# Designing a minibinder against NusG

The target is the transcription termination/antitermination protein NusG from unclassified Candidatus Arthromitus.

Target sequence: MGDMSYNWYVLHTYSGYENKVKNSLEKLIESNSLHEYILEIVVPIHETIENNSGKIKKISKKVYPGYVFVKMTMSDEMWYRVRNIRGVTGFVGPTGKEAVPLDQEEVRFIESYTDGNRYSLYKVGNSVKIKSGILKGQSVIIREVNYNEKKIKASIDVIGSNIIEIDFCKLDKS

Starting binder, 75 residues: GRLARKRRKPYSLPELIVRDYLRRAPKGMSPRDLLRYLERQDPDAAEGFVRELRRYGLSEEEILEEIAEMAREVQ

A model of the two together, with the target as the first chain:
Amino acid sequence: MGDMSYNWYVLHTYSGYENKVKNSLEKLIESNSLHEYILEIVVPIHETIENNSGKIKKISKKVYPGYVFVKMTMSDEMWYRVRNIRGVTGFVGPTGKEAVPLDQEEVRFIESYTDGNRYSLYKVGNSVKIKSGILKGQSVIIREVNYNEKKIKASIDVIGSNIIEIDFCKLDKS
Amino acid sequence: GRLARKRRKPYSLPELIVRDYLRRAPKGMSPRDLLRYLERQDPDAAEGFVRELRRYGLSEEEILEEIAEMAREVQ
């Protein structure tokens, strides 16, 4: 049984395959409905501006060529699925076989290259329907998402005056 | 190694990436040749790692020895 929380992991790829691997991960999420397991995928780039003989030119350079960063829940099944993507040589870890999650400092660095949990089912501002309990059938507007606790804070009205906390498992998936 | 004494966590991200490359490096390379190998494989990762070690206060000779020790650990 793997770690049930979300952590950032590092994938090693063949040189030049970083974006192909990202695209393949996106297709894997869609075709196998893995939105609950993979929240974000980053290939960090650094953009600079050069003055080339009087012409302004935007240059993009990968910060970590050959590496793709993935925010995901780890399990044996998820390890196997991701490891088998064409272009992935493995997860990065001290022994070369085990995946090691990034620590908080490293997470802050990688998250500066992304605007959030792009592939998540639950996003602030979206409407979702409650599928169980007293409020079954009620649509609510997501105001906050806590991915590690697997809960949202939501309201019935657009203004957000009555905030309730709801577990992911009580929400209708779309 | 000397780097392990200056930090509280097992590995930083630059170190993990360099270890990944060193695991695949030919055996028996000198410390200088290992650094050249890293620079050929991934110049930005090599530069970032060396810069991190300099921020910890390591000399060039100490950096080369750290790379060699890491290679021995992963090979």

All structures and binding outcomes here are predictions from modeled interfaces, not measurements.

Variant 1. Built from the starting design, the Y21Q variant is predicted to be the stronger binder. The starting design has no reliable placement on the target, whereas the variant docks with Q21, in binder helix 2, grazing target Y67. The smaller, flexible amide may fit more easily than a ring, though so light a contact explains little. Y21Q is carried forward.

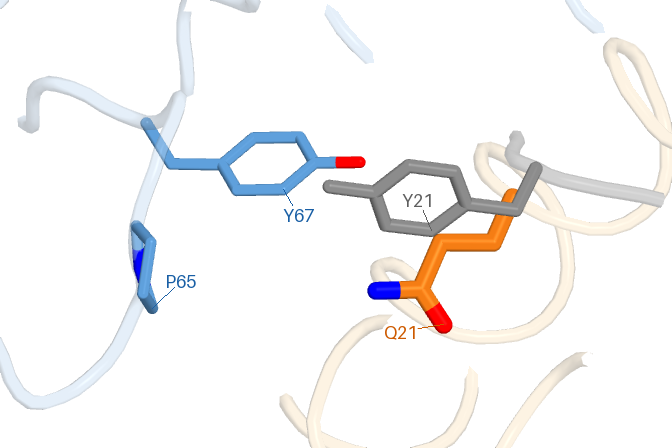
Y21Q near target P65 and Y67, with the old side chain gray, the new one orange and target residues blue. Each close-up shows one of several predicted models, with close polar atoms joined by dashes; the text goes by what most predictions agree on, which may be fewer bonds.

Variant 2. For S12E, L13M, Q21W and D42N together, the model expects binding to fall. The binder shifts, and loop residues E12 and N42 hydrogen-bond to the target's K62–Y64 stretch, while W21 bonds to and rests on target Y67. However, L13 in helix 2 lay against target Y64, F69, E106, F109 and I110, and M13 keeps only Y64. Binder P14 takes over part of that patch, but binder P10, Y11 and L16 lose their packing. These losses may outweigh the new bonds, though no single change can be blamed. None is kept.

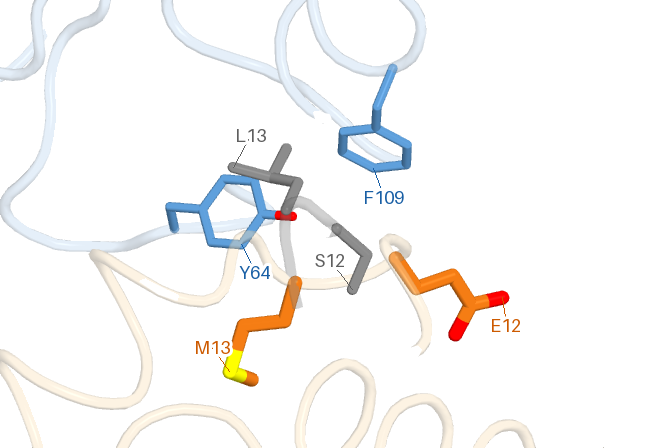
L13M and S12E near target Y64 and F109, with the old binder laid onto the new pose.

Variant 3. Carrying Y11F, the binder probably binds about as well as the best design so far. Either ring at this loop position rests on target P94, suggesting that the hydroxyl adds little. Binder P10 loses contact with target D103 at no evident cost. Y11 stays.

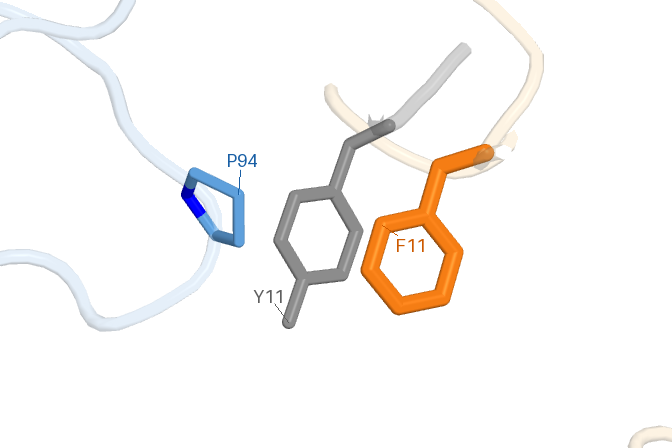
Y11F beside target P94.

Variant 4. The D20W variant shows much poorer predicted binding. D20, in helix 2, hydrogen-bonds to target Y67 and sits against Y67 and V92; with tryptophan, the model finds no dependable pose. A carboxylate is a good acceptor for a tyrosine hydroxyl, and the bulky indole probably both forfeits that bond and crowds the site. D20 stays.

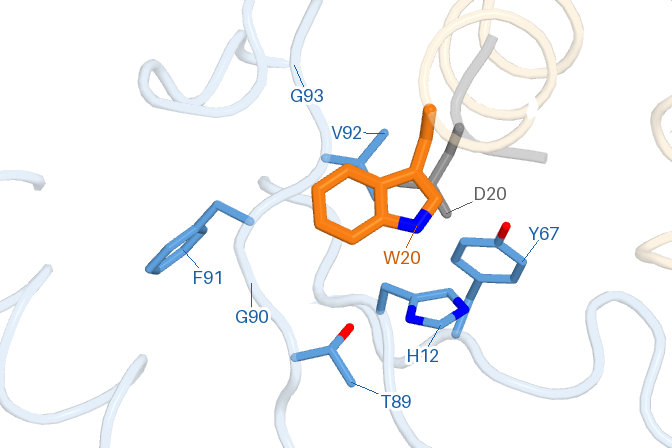
D20W among target H12, Y67 and T89 through G93.

Variant 5. When I17W is introduced, predicted affinity for the target falls sharply. I17, in helix 2, nestles against target Y64 and Y67, whereas the tryptophan variant cannot be placed reliably. The space by these rings apparently suits a compact aliphatic side chain. I17 stays.

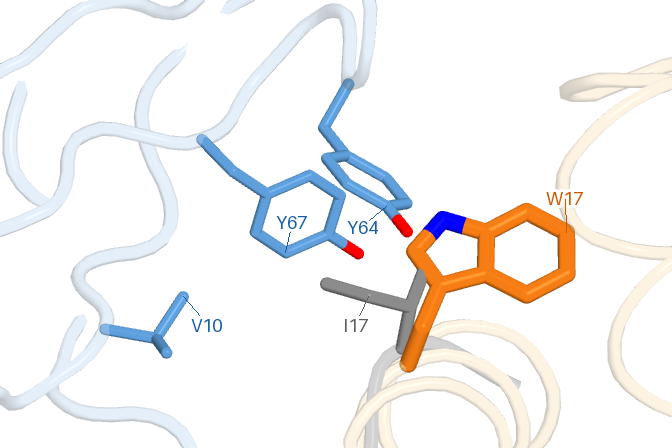
I17W near target V10, Y64 and Y67, with the variant laid onto the earlier pose.

Variant 6. Relative to the best design so far, L16V makes a poorer predicted binder. L16 reaches from helix 2 to the target loop at G93 and P94, and with valine the pose becomes uncertain. Valine is shorter and less favorable in a helix, and either property could account for the loss. L16 stays.

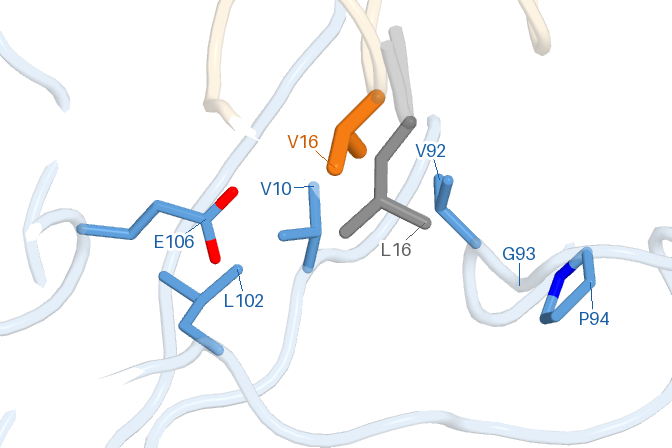
L16V near target V92, G93, P94 and L102.

Variant 7. Built from the best design so far, the D44N variant is predicted to be a much stronger binder. D44, in helix 4, has no lasting contact, while N44 hydrogen-bonds to the backbone of target V63 and lies against Y64. An amide can donate a hydrogen bond to a backbone carbonyl, which a carboxylate cannot, and this plausibly explains the gain. In helix 2, Q21 also gains a bond to target Y67, and R23 to the backbone of target P94. D44N is carried forward.

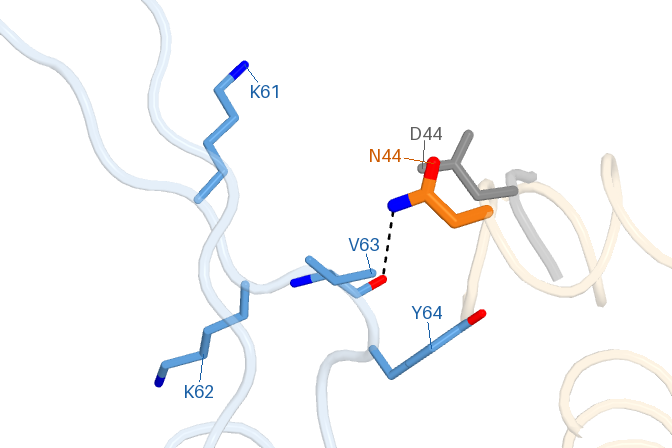
D44N beside target K61, K62, V63 and Y64.

Variant 8. For L3F, the model expects binding to hold. Neither leucine nor phenylalanine at this helix 1 position engages the target consistently, so the ring adds nothing to the interface. The change is not adopted here.

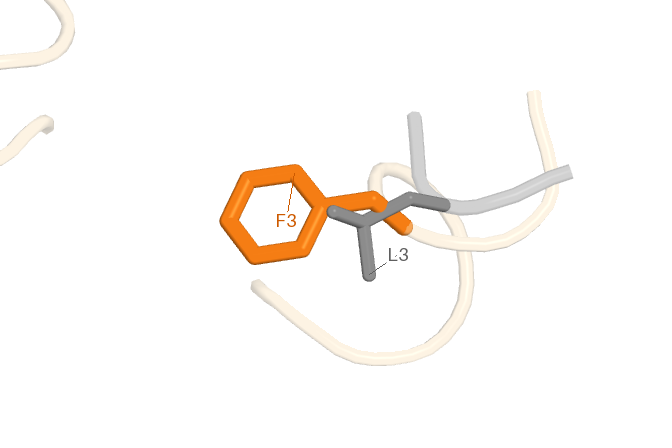
L3F, with no target residue close enough to draw.

Variant 9. Carrying K9G, the binder is probably about equal to the best design so far. This loop position makes no persistent target contact with either residue, so the lysine's charge seems dispensable. The best design so far is unchanged.

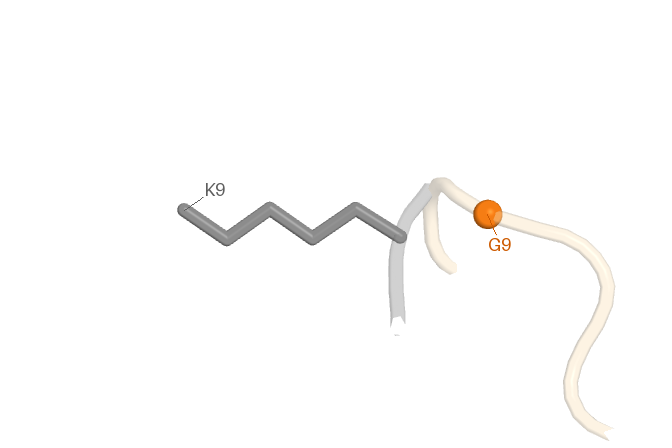
K9G, with no target residue within drawing range.

Variant 10. The variant combining P14F, R19Y, D20M and R23L shows far poorer predicted binding. All lie in helix 2. P14 only brushed target Y64 and E106, but R19 bonded to the target backbone at P94, R23 to that at G93 and P94, and D20 to target Y67. No credible pose remains. Replacing these polar side chains with largely hydrophobic ones probably dismantles the bonding, though the individual effects cannot be separated. All are discarded.

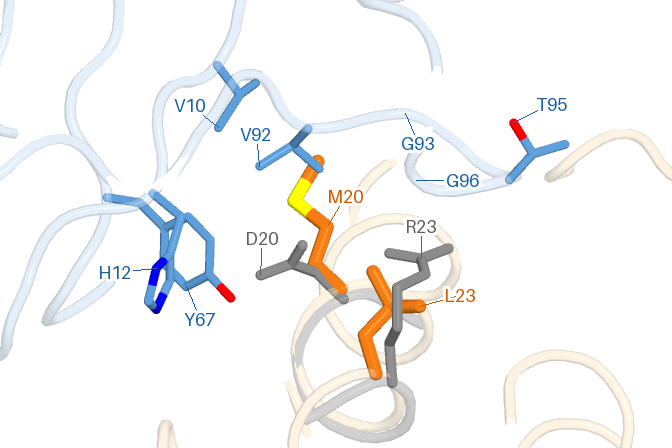
D20M and R23L near target Y67, V92, G93 and G96, with the variant laid onto the earlier pose.

Variant 11. With N44P in the binder, predicted affinity drops steeply. Proline still lies against target Y64, but the hydrogen bond to the V63 backbone disappears. Proline has no donor and may also alter helix 4. Like variant 7, this suggests that position 44 contributes mainly through its bond. N44 stays.

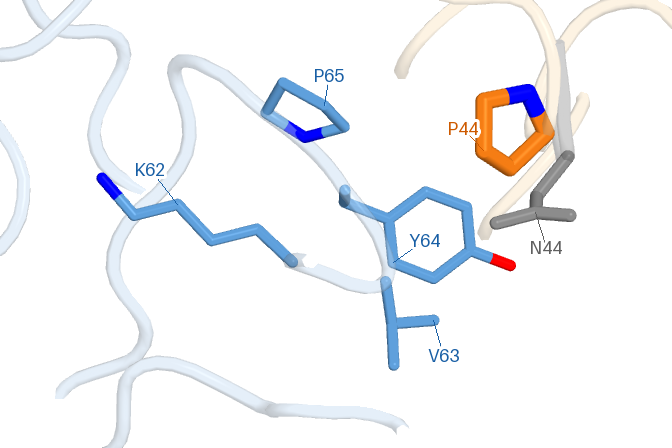
N44P beside target K62, V63, Y64 and P65.

Variant 12. Relative to the best design so far, L3F, K9G, L58F and M70V together make a better predicted binder. None of these positions, including 58 in a loop and 70 in helix 5, has a sustained target contact before or after, and binder R19 stops packing against target P94. The contacts therefore do not explain the gain. L3F and K9G were each neutral alone, so it may come from the other changes or from the combination, perhaps through the binder's fold. All four are carried forward.

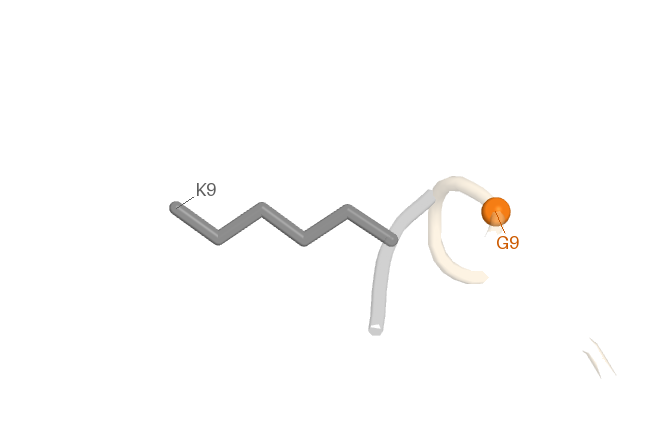
K9G, with no target residue near enough to appear.

Variant 13. Built from the best design so far, the variant with P10N, D20Y, D42W and N44I is predicted to be far weaker. In the binder's loops, P10 rested on target D103, and D42 skimmed target V63, Y64, P65 and Y67. D20 and N44 supplied hydrogen bonds to target Y67 and V63. The model can no longer settle on a pose. Losing those bonds is a likely cause, although no change is isolated. None is retained.

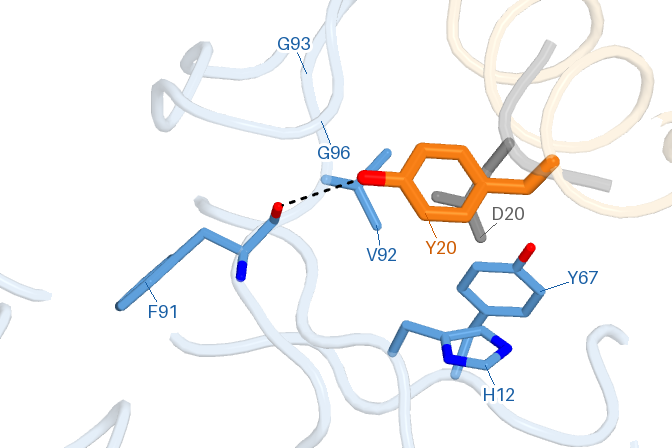
D20Y among target H12, Y67, V92 and G93.

Variant 14. For L16Q, the model expects binding to fall substantially. Leucine's packing on target G93 and P94 gives way to glancing contacts with V92, V100 and L102, and binder R19 loses its bond to the P94 backbone. A polar amide seems ill suited to these nonpolar surroundings. Together with L16V, this suggests that the site needs both reach and hydrophobicity. L16 stays.

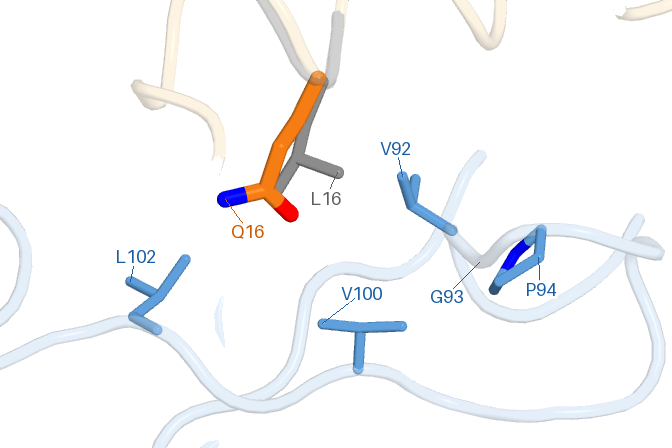
L16Q near target V92, G93, P94, V100 and L102.

Variant 15. Carrying D20S, the binder is probably far weaker than the best design so far. Aspartate's bond to target Y67 and its packing against Y67 and V92 give way to an unresolved pose. Since small serine fares as poorly as large tryptophan, crowding cannot be the whole explanation; the site likely depends on the carboxylate's reach and bonding. D20 stays.

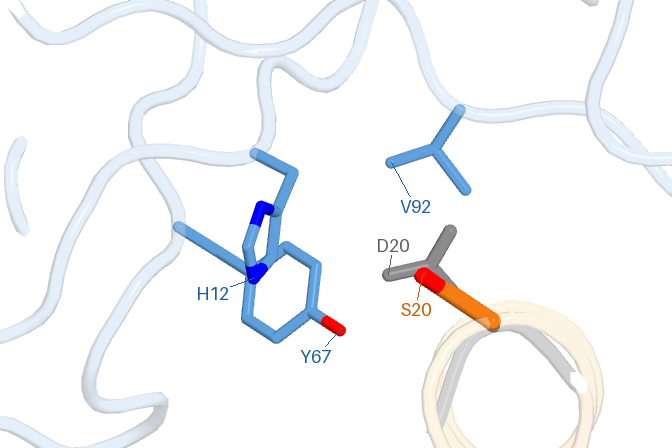
D20S near target H12, Y67 and V92, with the variant laid onto the earlier pose.

Variant 16. The L13F variant shows much poorer predicted binding. L13 fits against target Y64, F69, E106 and F109, with a backbone hydrogen bond to E106, while the phenylalanine variant has no trustworthy placement. Although the patch is largely hydrophobic, a larger, rigid ring probably does not match its shape. L13 stays.

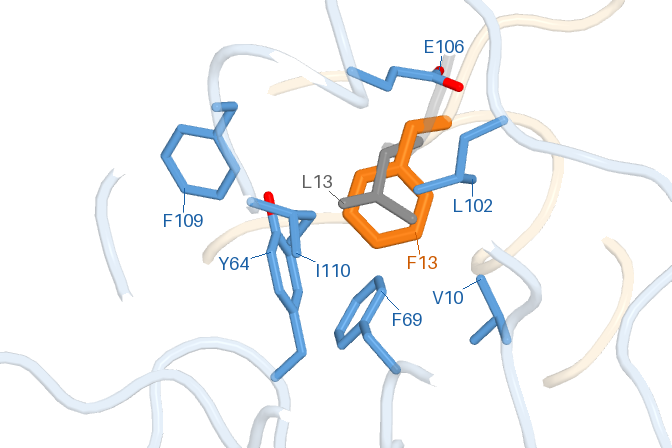
L13F among target Y64, F69, E106, F109 and I110.

The best design overall is variant 12, which carries L3F, K9G, Y21Q, D44N, L58F and M70V. It has a confidently modeled interface and is predicted to bind far better than the start.

Final sequence: GRFARKRRGPYSLPELIVRDQLRRAPKGMSPRDLLRYLERQDPNAAEGFVRELRRYGFSEEEILEEIAEVAREVQ

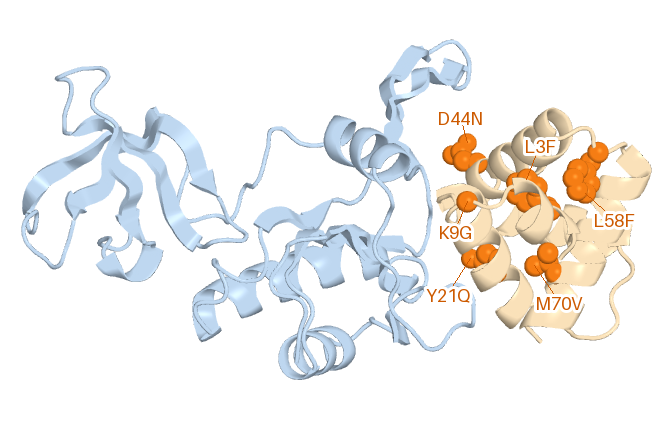
The whole final complex, with the target pale blue, the binder pale orange and side chains that differ from the start as orange spheres.

The predictions favor an interface carried by binder helix 2, with medium-sized aliphatic side chains on one stretch: L13 against target Y64, F69 and F109, L16 against G93 and P94, and I17 against Y64 and Y67. Further along, they favor polar groups, with D20 and Q21 bonding to target Y67. Binder R19 bonds to the target's P94 backbone, R23 rests on target G96 and R24 bonds to target H12, although none of these arginines is tested alone. Outside this helix, the predictions favor an amide at binder position 44 to bond with the target's V63 backbone, and accept either tyrosine or phenylalanine at 11 against target P94. They disfavor larger, aromatic side chains at 13 and 17, a shorter or polar residue at 16, every tested replacement of D20, and aspartate or proline at 44.